# Shaping a minibinder against a helix-turn-helix regulator

The starting design is a 79-residue minibinder that rests two helices against a helix-turn-helix transcriptional regulator from Xanthomonadaceae.

Target sequence: MEMKTALAGLAALSHESRLRAFRRLVEVGPDGVPVGELRDYLELPAATLTAHLNVLRGAGLVTDQRAGRTIRLRANYGRMNALIDYLTENCCAGSGSCRPAPSCKTDKKGAAK

Starting design: EDFEEELDRIFDAVDNAGDDLSPEEAEEQLAKVRRILRRYREEEAEGGDREKFWLFVLKIIPKLSKLIKKVLKLKDGNQ

Folding the sequences together gives this model.
Amino acid sequence: MEMKTALAGLAALSHESRLRAFRRLVEVGPDGVPVGELRDYLELPAATLTAHLNVLRGAGLVTDQRAGRTIRLRANYGRMNALIDYLTENCCAGSGSCRPAPSCKTDKKGAAK
Amino acid sequence: EDFEEELDRIFDAVDNAGDDLSPEEAEEQLAKVRRILRRYREEEAEGGDREKFWLFVLKIIPKLSKLIKKVLKLKDGNQ
């Protein structure tokens, strides 16, 4: 994950309502919750939540799952783990100062180098 | 406890330096933050309380975003 991609994810979470929304989705687990339940939990107007969810979707942090007539919101655990990996596993400050290769010592995992 | 205090010292130092912080210094501070977060992540993995680490990261996201923006701005704006 590049620094610009990580910043986009962090920027999406750098708003009180979006942070509360994403944190709730993490707390409820991988099955997520219906949009109406999240709205009621956050006590936000529907249009306001929709705008915030679109920002989170654009950063890849939230996905929709349609189950019949219901849309369930789910945290994107893969994107969050990638963000966490960026925040904790990059052994270099800045992407070119420590090693020119992508990520520090990923061998066969990312075959496309 | 220790992790939050260590991080706050770094974030405060970056804020106090303002525009006087060089690109190299900003990257060094970011590397320190990453090292602290790695230690915390490893401790939570041993304790089996992964959710606590995620919630902590979410708590400090505004400060993380500010620091990373500063690193990017200094790298782009210096040349």
């Amino acid at each position: 994950m590049e620094m610009k991609t990580a910043l986009a994810g962090l920027a999406a979470l750098s708003h009180e309502s979006r942070l509360r929304a994403f944190r709730r989705l993490v707390e409820v687990g991988p099955d997520g919750v219906p949009v109406g339940e999240l709205r009621d939990y956050l006590e936000l107007p529907a249009a306001t939540l929709t705008a915030h969810l679109n920002v989170l979707r654009g950063a890849g942090l939230v996905t929709d799952q349609r189950a019949g007539r219901t849309i369930r919101l789910r945290a994107n655990y893969g994107r969050m783990n990638a963000l966490i990996d960026y925040l904790t596993e990059n052994c270099c400050a800045g992407s070119g100062s420590c090693r020119p290769a992508p990520s520090c010592k990923t061998d066969k995992k990312g075959a496309a180098k | 406890e220790d992790f939050e205090e260590e991080l706050d010292r770094i974030f405060d130092a970056v804020d106090n330096a303002g525009d006087d912080l060089s690109p190299e210094e900003a990257e060094e501070q970011l590397a320190k933050v990453r090292r602290i977060l790695r230690r915390y992540r490893e401790e939570e993995a041993e304790g089996g309380d992964r959710e606590k680490f995620w919630l902590f990261v979410l708590k400090i996201i505004p400060k993380l975003s500010k620091l990373i923006k500063k690193v990017l701005k200094l790298k782009d704006g210096n040349q």

The binder's helix 3 lays mostly nonpolar side chains along a target surface that includes M3, L7, L10, L19, F22, M80 and I84. Helix 2 adds a polar edge: the binder's R34 and R38 hydrogen-bond to the target's backbone at Y86 and T88, and its R41 forms a salt bridge with the target's D85.

All structures and outcomes here are computed, and nobody has measured binding. Each trial makes one or more swaps in the baseline, the best design up to that point.

## The two ends of helix 3

The first trial swaps W to I at position 54, where the tryptophan covers the target's V26, Y77, M80 and N81. Is this variant predicted to bind worse? No, about equally, so the baseline stands. Isoleucine touches V26, M80 and I84, and the binder's L55 now reaches the target's E27. A smaller nonpolar side chain seems adequate here.

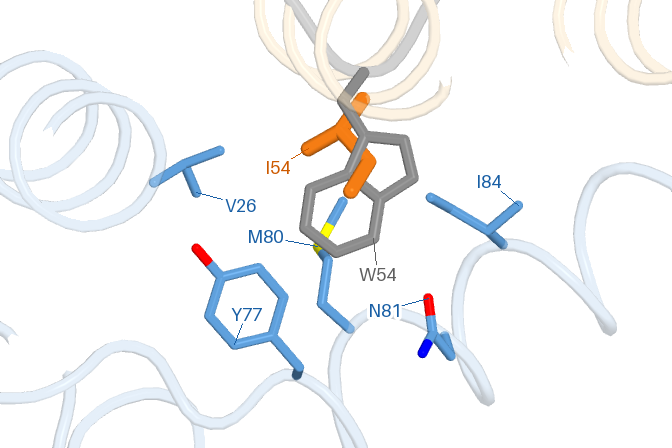
W to I at position 54 beside the target's V26, Y77, M80, N81 and I84, with the old side chain gray, the new one orange and target residues blue. Only one of the repeated predictions is pictured each time, with dashes for its possible hydrogen bonds; the discussion ignores those that don't recur across predictions.

Next come E to L at position 51, L to F at position 55 and L to Y at position 72. E51 only grazes the target's V26 and E27, L55 grazes R23 and E27, and L72 lies against M3 and L7. Does the variant lose predicted affinity? No, it gains, and all three swaps enter the baseline.

F55 settles against the target's R23, V26 and E27, while L51 brushes V26 and Y72 keeps the leucine's partners. The binder's I68 loses touch with M3. The ring at 55 may cover surface that leucine hardly reaches, but its contribution cannot be separated from the others.

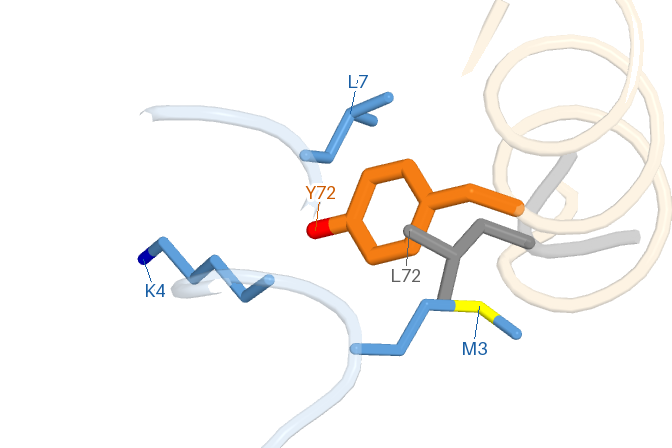
L to Y at position 72, with the target's M3, K4 and L7.

The following trial pairs Y to K at position 72 with K to R at position 75. Y72 rests on the target's M3 and L7, while K75 has no lasting partner. Does predicted affinity rise or fall? It rises, and both swaps are kept.

K72 still meets M3 and L7, and both R75 and the binder's I68 now reach M3. Lysine and arginine can lay their carbon chains against a nonpolar patch while leaving their charges in water. That may suit this end of the interface, though neither swap is tested alone.

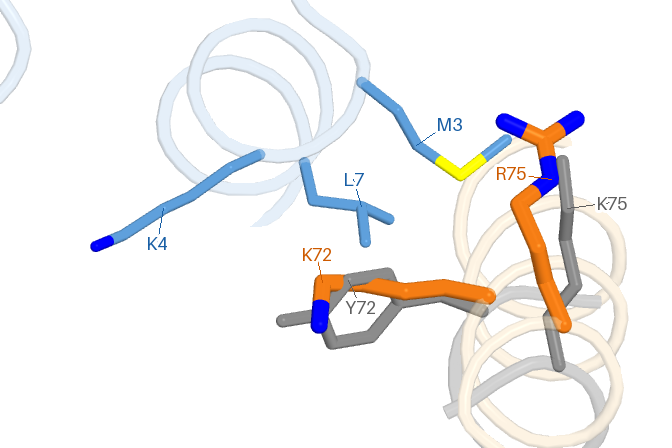
Y to K at position 72 and K to R at position 75, near the target's M3, K4 and L7.

## The central face of helix 3

L58 nestles among the target's L19, F22 and M80, and R75 leans on M3. With L to V at position 58 and R to N at position 75, is binding expected to be worse? Yes, far worse, and both swaps are dropped.

V58 retains only L19, and N75 no longer reaches the target. The binder's W54 picks up the target's F22 but gives up N81. Both new side chains are shorter, so either or both may leave nonpolar surface uncovered.

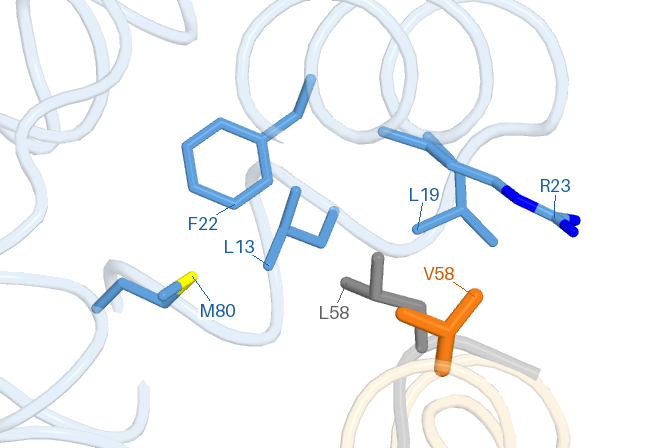
L to V at position 58, among the target's L13, L19, F22, R23 and M80.

The binder's P62 makes only glancing contact with the target's S14. Does P to V at position 62 cost affinity in the model? No, affinity improves, and valine joins the baseline.

V62 sits against S14, and the neighboring I61 gains the target's L19. Proline lacks the backbone NH that helical hydrogen bonding needs, so replacing it may regularize helix 3 as well as improve the local fit.

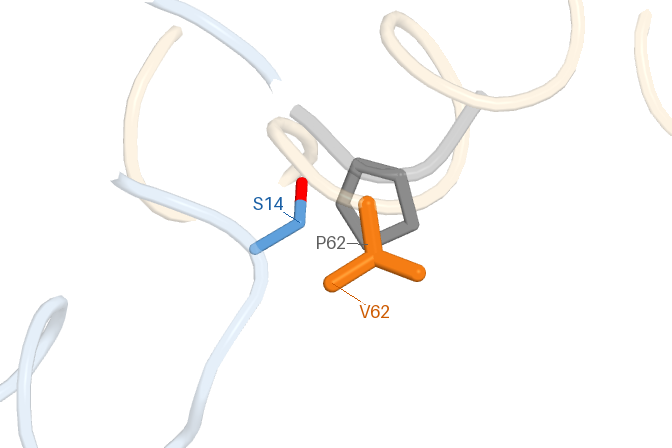
P to V at position 62, next to the target's S14.

The binder's L64 lightly brushes the target's L10 and L87. Does L to R at position 64 raise or lower predicted affinity? It lowers it sharply, and leucine stays.

The model cannot place this variant on the target with confidence, so there are no new contacts to interpret. A long, charged side chain probably fits poorly beside these leucines. Even a residue with faint contacts can occupy a sensitive spot.

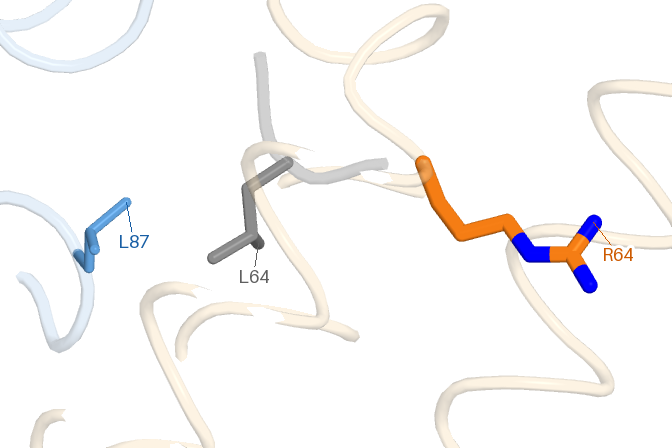
L to R at position 64 near the target's L87, with the variant overlaid on the baseline's pose.

One helical turn along, I68 touches the target's M3, L7 and L10. Is I to Q at position 68 predicted to weaken binding? Yes, greatly, so the swap is discarded.

Glutamine keeps L7 and L10 and hydrogen-bonds to the target's Y86, but loses M3. The binder's V71 also loses M3, and its L37 and R38 part from the target's L87 and N90. The new bond apparently cannot repay the cost of putting a polar amide into a nonpolar patch.

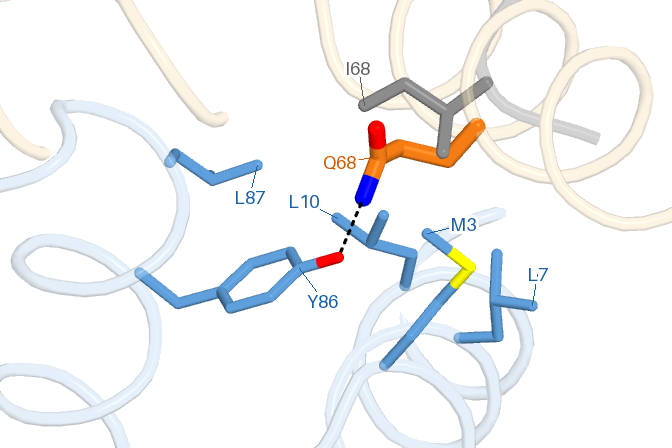
I to Q at position 68, with the target's M3, L7, L10, Y86 and L87.

Another trial makes the single swap L to I at position 58, where leucine now contacts the target's L19, F22, R23 and M80. Does the variant lose computed affinity? Yes, a great deal, and the baseline keeps leucine.

Isoleucine holds L19, F22 and M80 but loses R23, and the binder's R38 leaves the target's N90. These modest changes do not fully explain the drop. Isoleucine and the earlier valine both branch close to the backbone, which suggests that this site needs leucine's shape as well as its nonpolar character.

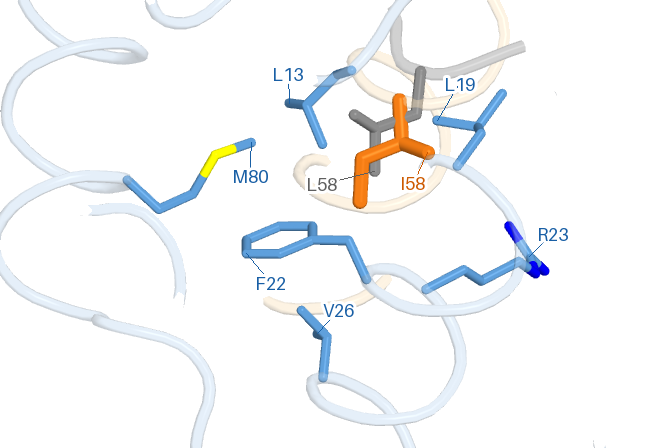
L to I at position 58, surrounded by the target's L13, L19, F22, R23, V26 and M80.

The binder's S65 touches the target's L10. Does S to N at position 65 bring a gain or a loss in predicted affinity? A gain, and asparagine is carried forward.

N65 keeps L10 and extends to the target's S14, although the binder's R38 loses its hydrogen bond to the backbone of T88. A somewhat larger polar side chain may suit this border between a leucine and a serine.

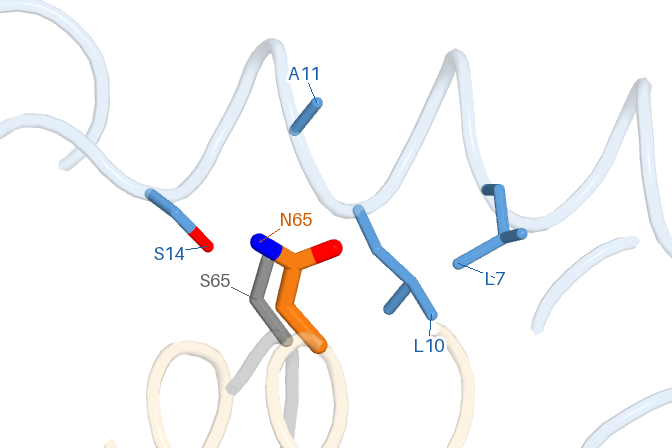
S to N at position 65, with the target's L7, L10, A11 and S14.

## Outer positions and the flanks of helix 3

The binder's E24, in helix 2, has no regular contact with the target. Is E to A at position 24 expected to bind worse? No, about equally, and the baseline is unchanged. Alanine also finds no partner, which probably explains the tolerance. The bond from the binder's R38 to the target's T88 backbone returns without evident benefit.

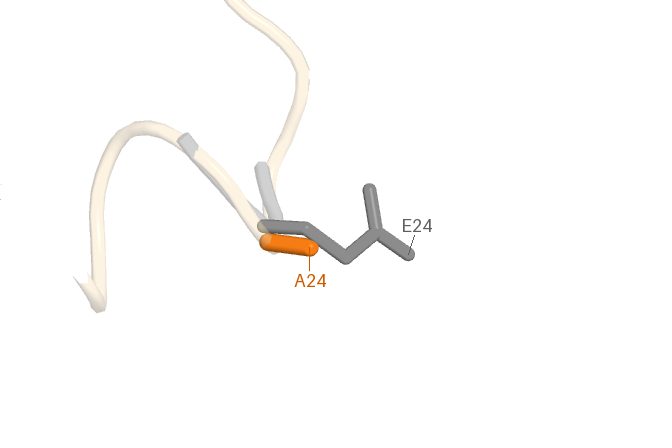
E to A at position 24, with no target residue near enough to draw.

W to I at position 54 now returns on the updated baseline, where tryptophan spans the target's V26, Y77, M80, N81 and I84. Is predicted affinity lost? No, it is preserved, and tryptophan remains.

Isoleucine touches Y77, M80 and I84. Other contacts reshuffle: the binder's V57 and L58 lose I84 and M80 respectively, while its R38 bonds to the target's E89 backbone. In both backgrounds, the large ring appears dispensable.

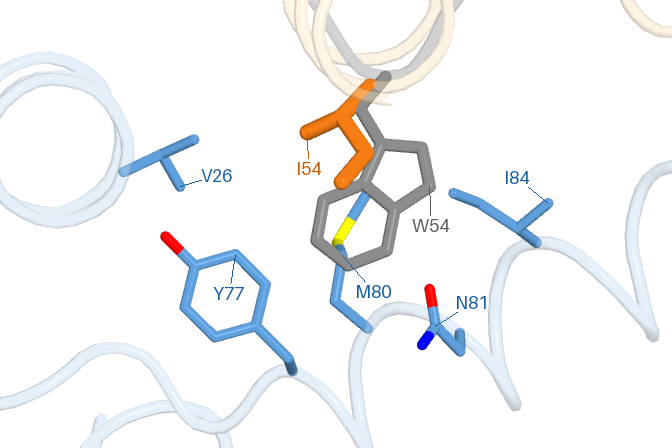
W to I at position 54 on the updated baseline, with the target's V26, Y77, M80, N81 and I84.

The binder's R50 makes no consistent contact with the target. Does reversing its charge, R to E at position 50, raise or lower modelled affinity? Neither, so the baseline holds. Glutamate also stays clear of the target, which suggests that charge matters little here. Elsewhere, the binder's R41 gains a hydrogen bond to the target's N81, and its R34 leaves E89.

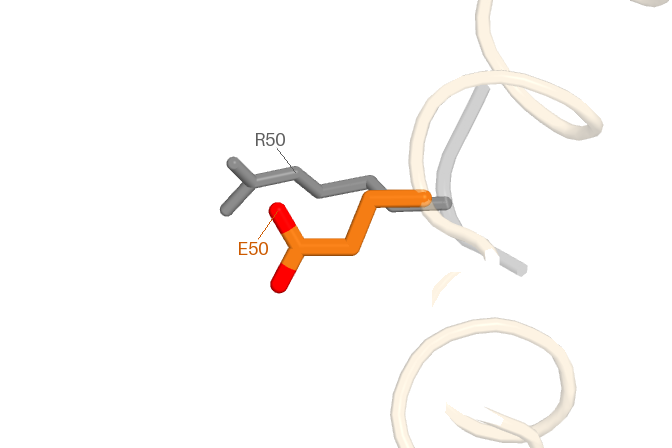
R to E at position 50, with no target residue close enough to show.

The binder's K69 lies against the target's L7. Is K to R at position 69 predicted to bind worse? No, about the same, and lysine is retained. Arginine only skims L7 and A11, so the position seems to accept either long, positive side chain.

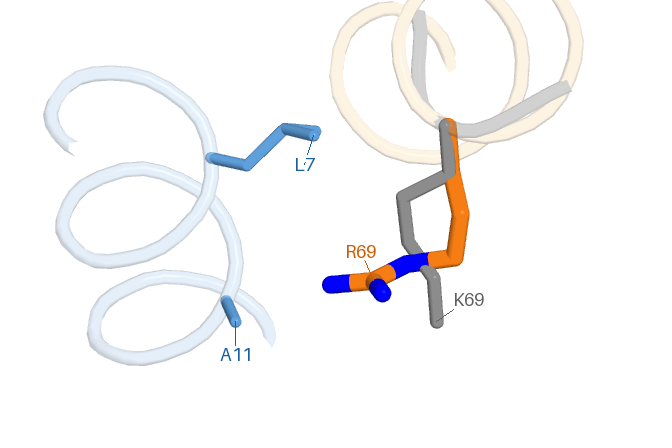
K to R at position 69, beside the target's L7 and A11.

The binder's V57 rests on the target's I84. Does V to W at position 57 lose affinity in the model? Yes, heavily, and valine stays.

Tryptophan reaches the target's L10, M80, L83, I84 and L87, but the binder settles into a different position. Its W54 and N65 gain hydrogen bonds, while its R34 loses the Y86 backbone bond and its contacts with Y86 and L87. The ring probably acts as a wedge, adding local contact at the expense of the overall fit.

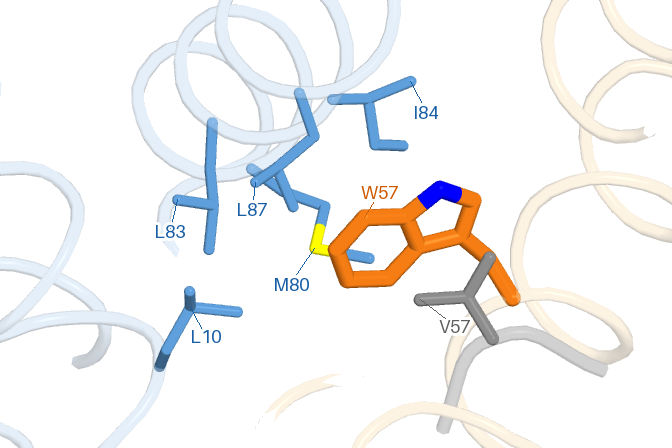
V to W at position 57, with the target's L10, M80, L83, I84 and L87.

## Helix 2 and the target around L87

One trial combines E to Y at position 27, A to S at position 31 and R to L at position 34. The first two positions have no stable target partners, whereas R34 bonds to the target's Y86 backbone and touches Y86, L87 and E89. Does predicted affinity rise or fall? It falls steeply, and none of the swaps is kept.

Y27 and S31 remain out of contact, and L34 touches only L87. The binder moves, and its L37, F53 and I68 lose the target's L87, T88 and M3 respectively. Losing arginine's hydrogen bond is a plausible cause, but the other swaps may contribute.

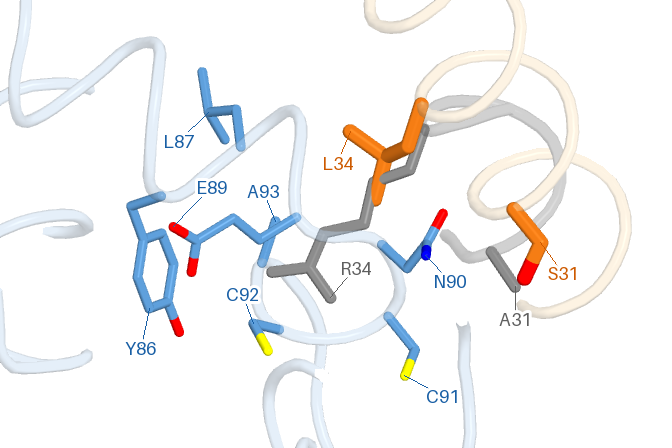
R to L at position 34 and A to S at position 31, with the target's stretch from Y86 to A93.

The binder's L37 sits against the target's L87. Is L to I at position 37 expected to bind worse? Yes, much worse, so leucine is kept.

Isoleucine touches T88 instead of L87, while the binder's R41 and F53 lose close contact with T88. As at position 58, moving the branch toward the backbone seems to upset a close fit.

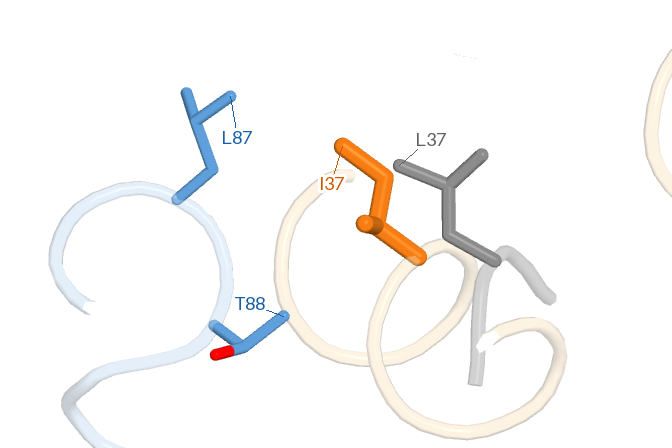
L to I at position 37, beside the target's L87 and T88.

The binder's R38 lies along the target's T88 and N90. Does R to S at position 38 lose predicted affinity? No, it is preserved, and the baseline stays. Serine merely grazes the target's T88 and K105, suggesting that the arginine's contacts contribute little.

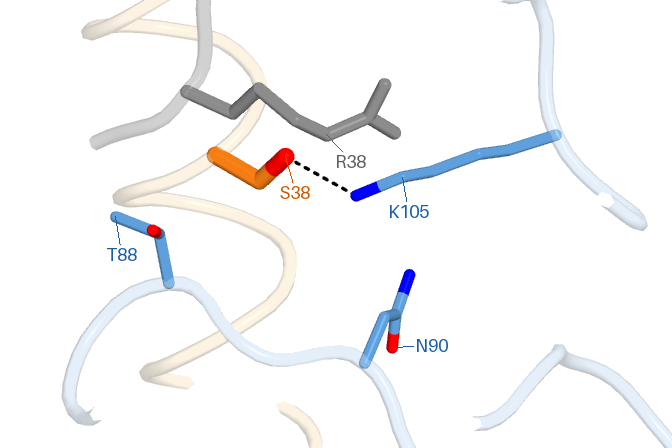
R to S at position 38, with the target's T88, N90 and K105.

Another combination is R to Q at position 34, W to F at position 54 and K to D at position 69. R34 bonds to the target's Y86 backbone and touches Y86, L87 and E89. W54 covers V26, Y77, M80, N81 and I84, and K69 meets L7. Does the variant gain or lose computed affinity? It loses a great deal, and all three swaps are set aside.

Q34 preserves the backbone bond and L87 but trades its other contacts for N90. F54 now touches L13, F22, M80 and I84, and D69 still meets L7. The binder's L58 loses the target's F22 and M80, and its V57 moves from I84 to L87. Disturbed packing around L58 could explain the loss, as could the altered charges, but no swap can be singled out.

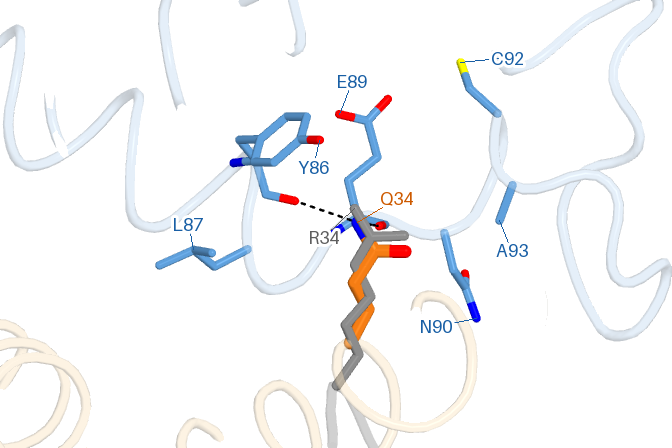
R to Q at position 34, with the target's Y86, L87, E89, N90, C92 and A93.

## What this target wants from a binder

The best design carries L51, F55, V62, N65, K72 and R75. It is predicted to bind far better than the start, with a confidently modelled interface.

Final design: EDFEEELDRIFDAVDNAGDDLSPEEAEEQLAKVRRILRRYREEEAEGGDRLKFWFFVLKIIVKLNKLIKKVKKLRDGNQ

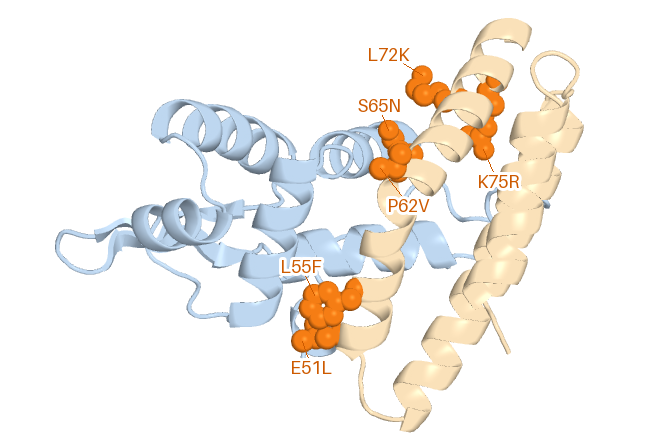
The final complex, with the target pale blue, the binder pale orange and side chains that differ from the start as orange spheres.

The predictions favor a closely fitted nonpolar core on the binder: leucine at 58 against the target's L19, F22 and M80, leucines at 37 and 64 by L87, isoleucine at 68 against M3, L7 and L10, and a compact valine at 57 against I84. Near the target's S14, they favor valine over proline at 62 and asparagine over serine at 65. L51 with F55, and K72 with R75, are supported only as parts of combined swaps.

Arginine at 34 is worth keeping, since both variants that replace it fare far worse in the model, although each carries other swaps. The binder's F53, I61 and salt-bridging R41 also sit in the interface but go untested. Positions 24, 38, 50, 54 and 69 tolerate the single swaps tried there.

The predictions argue against charge at 64, a polar amide at 68, bulk at 57 and branching close to the backbone at 37 or 58. An extra contact or hydrogen bond is no reason to accept a swap that unsettles the surrounding fit.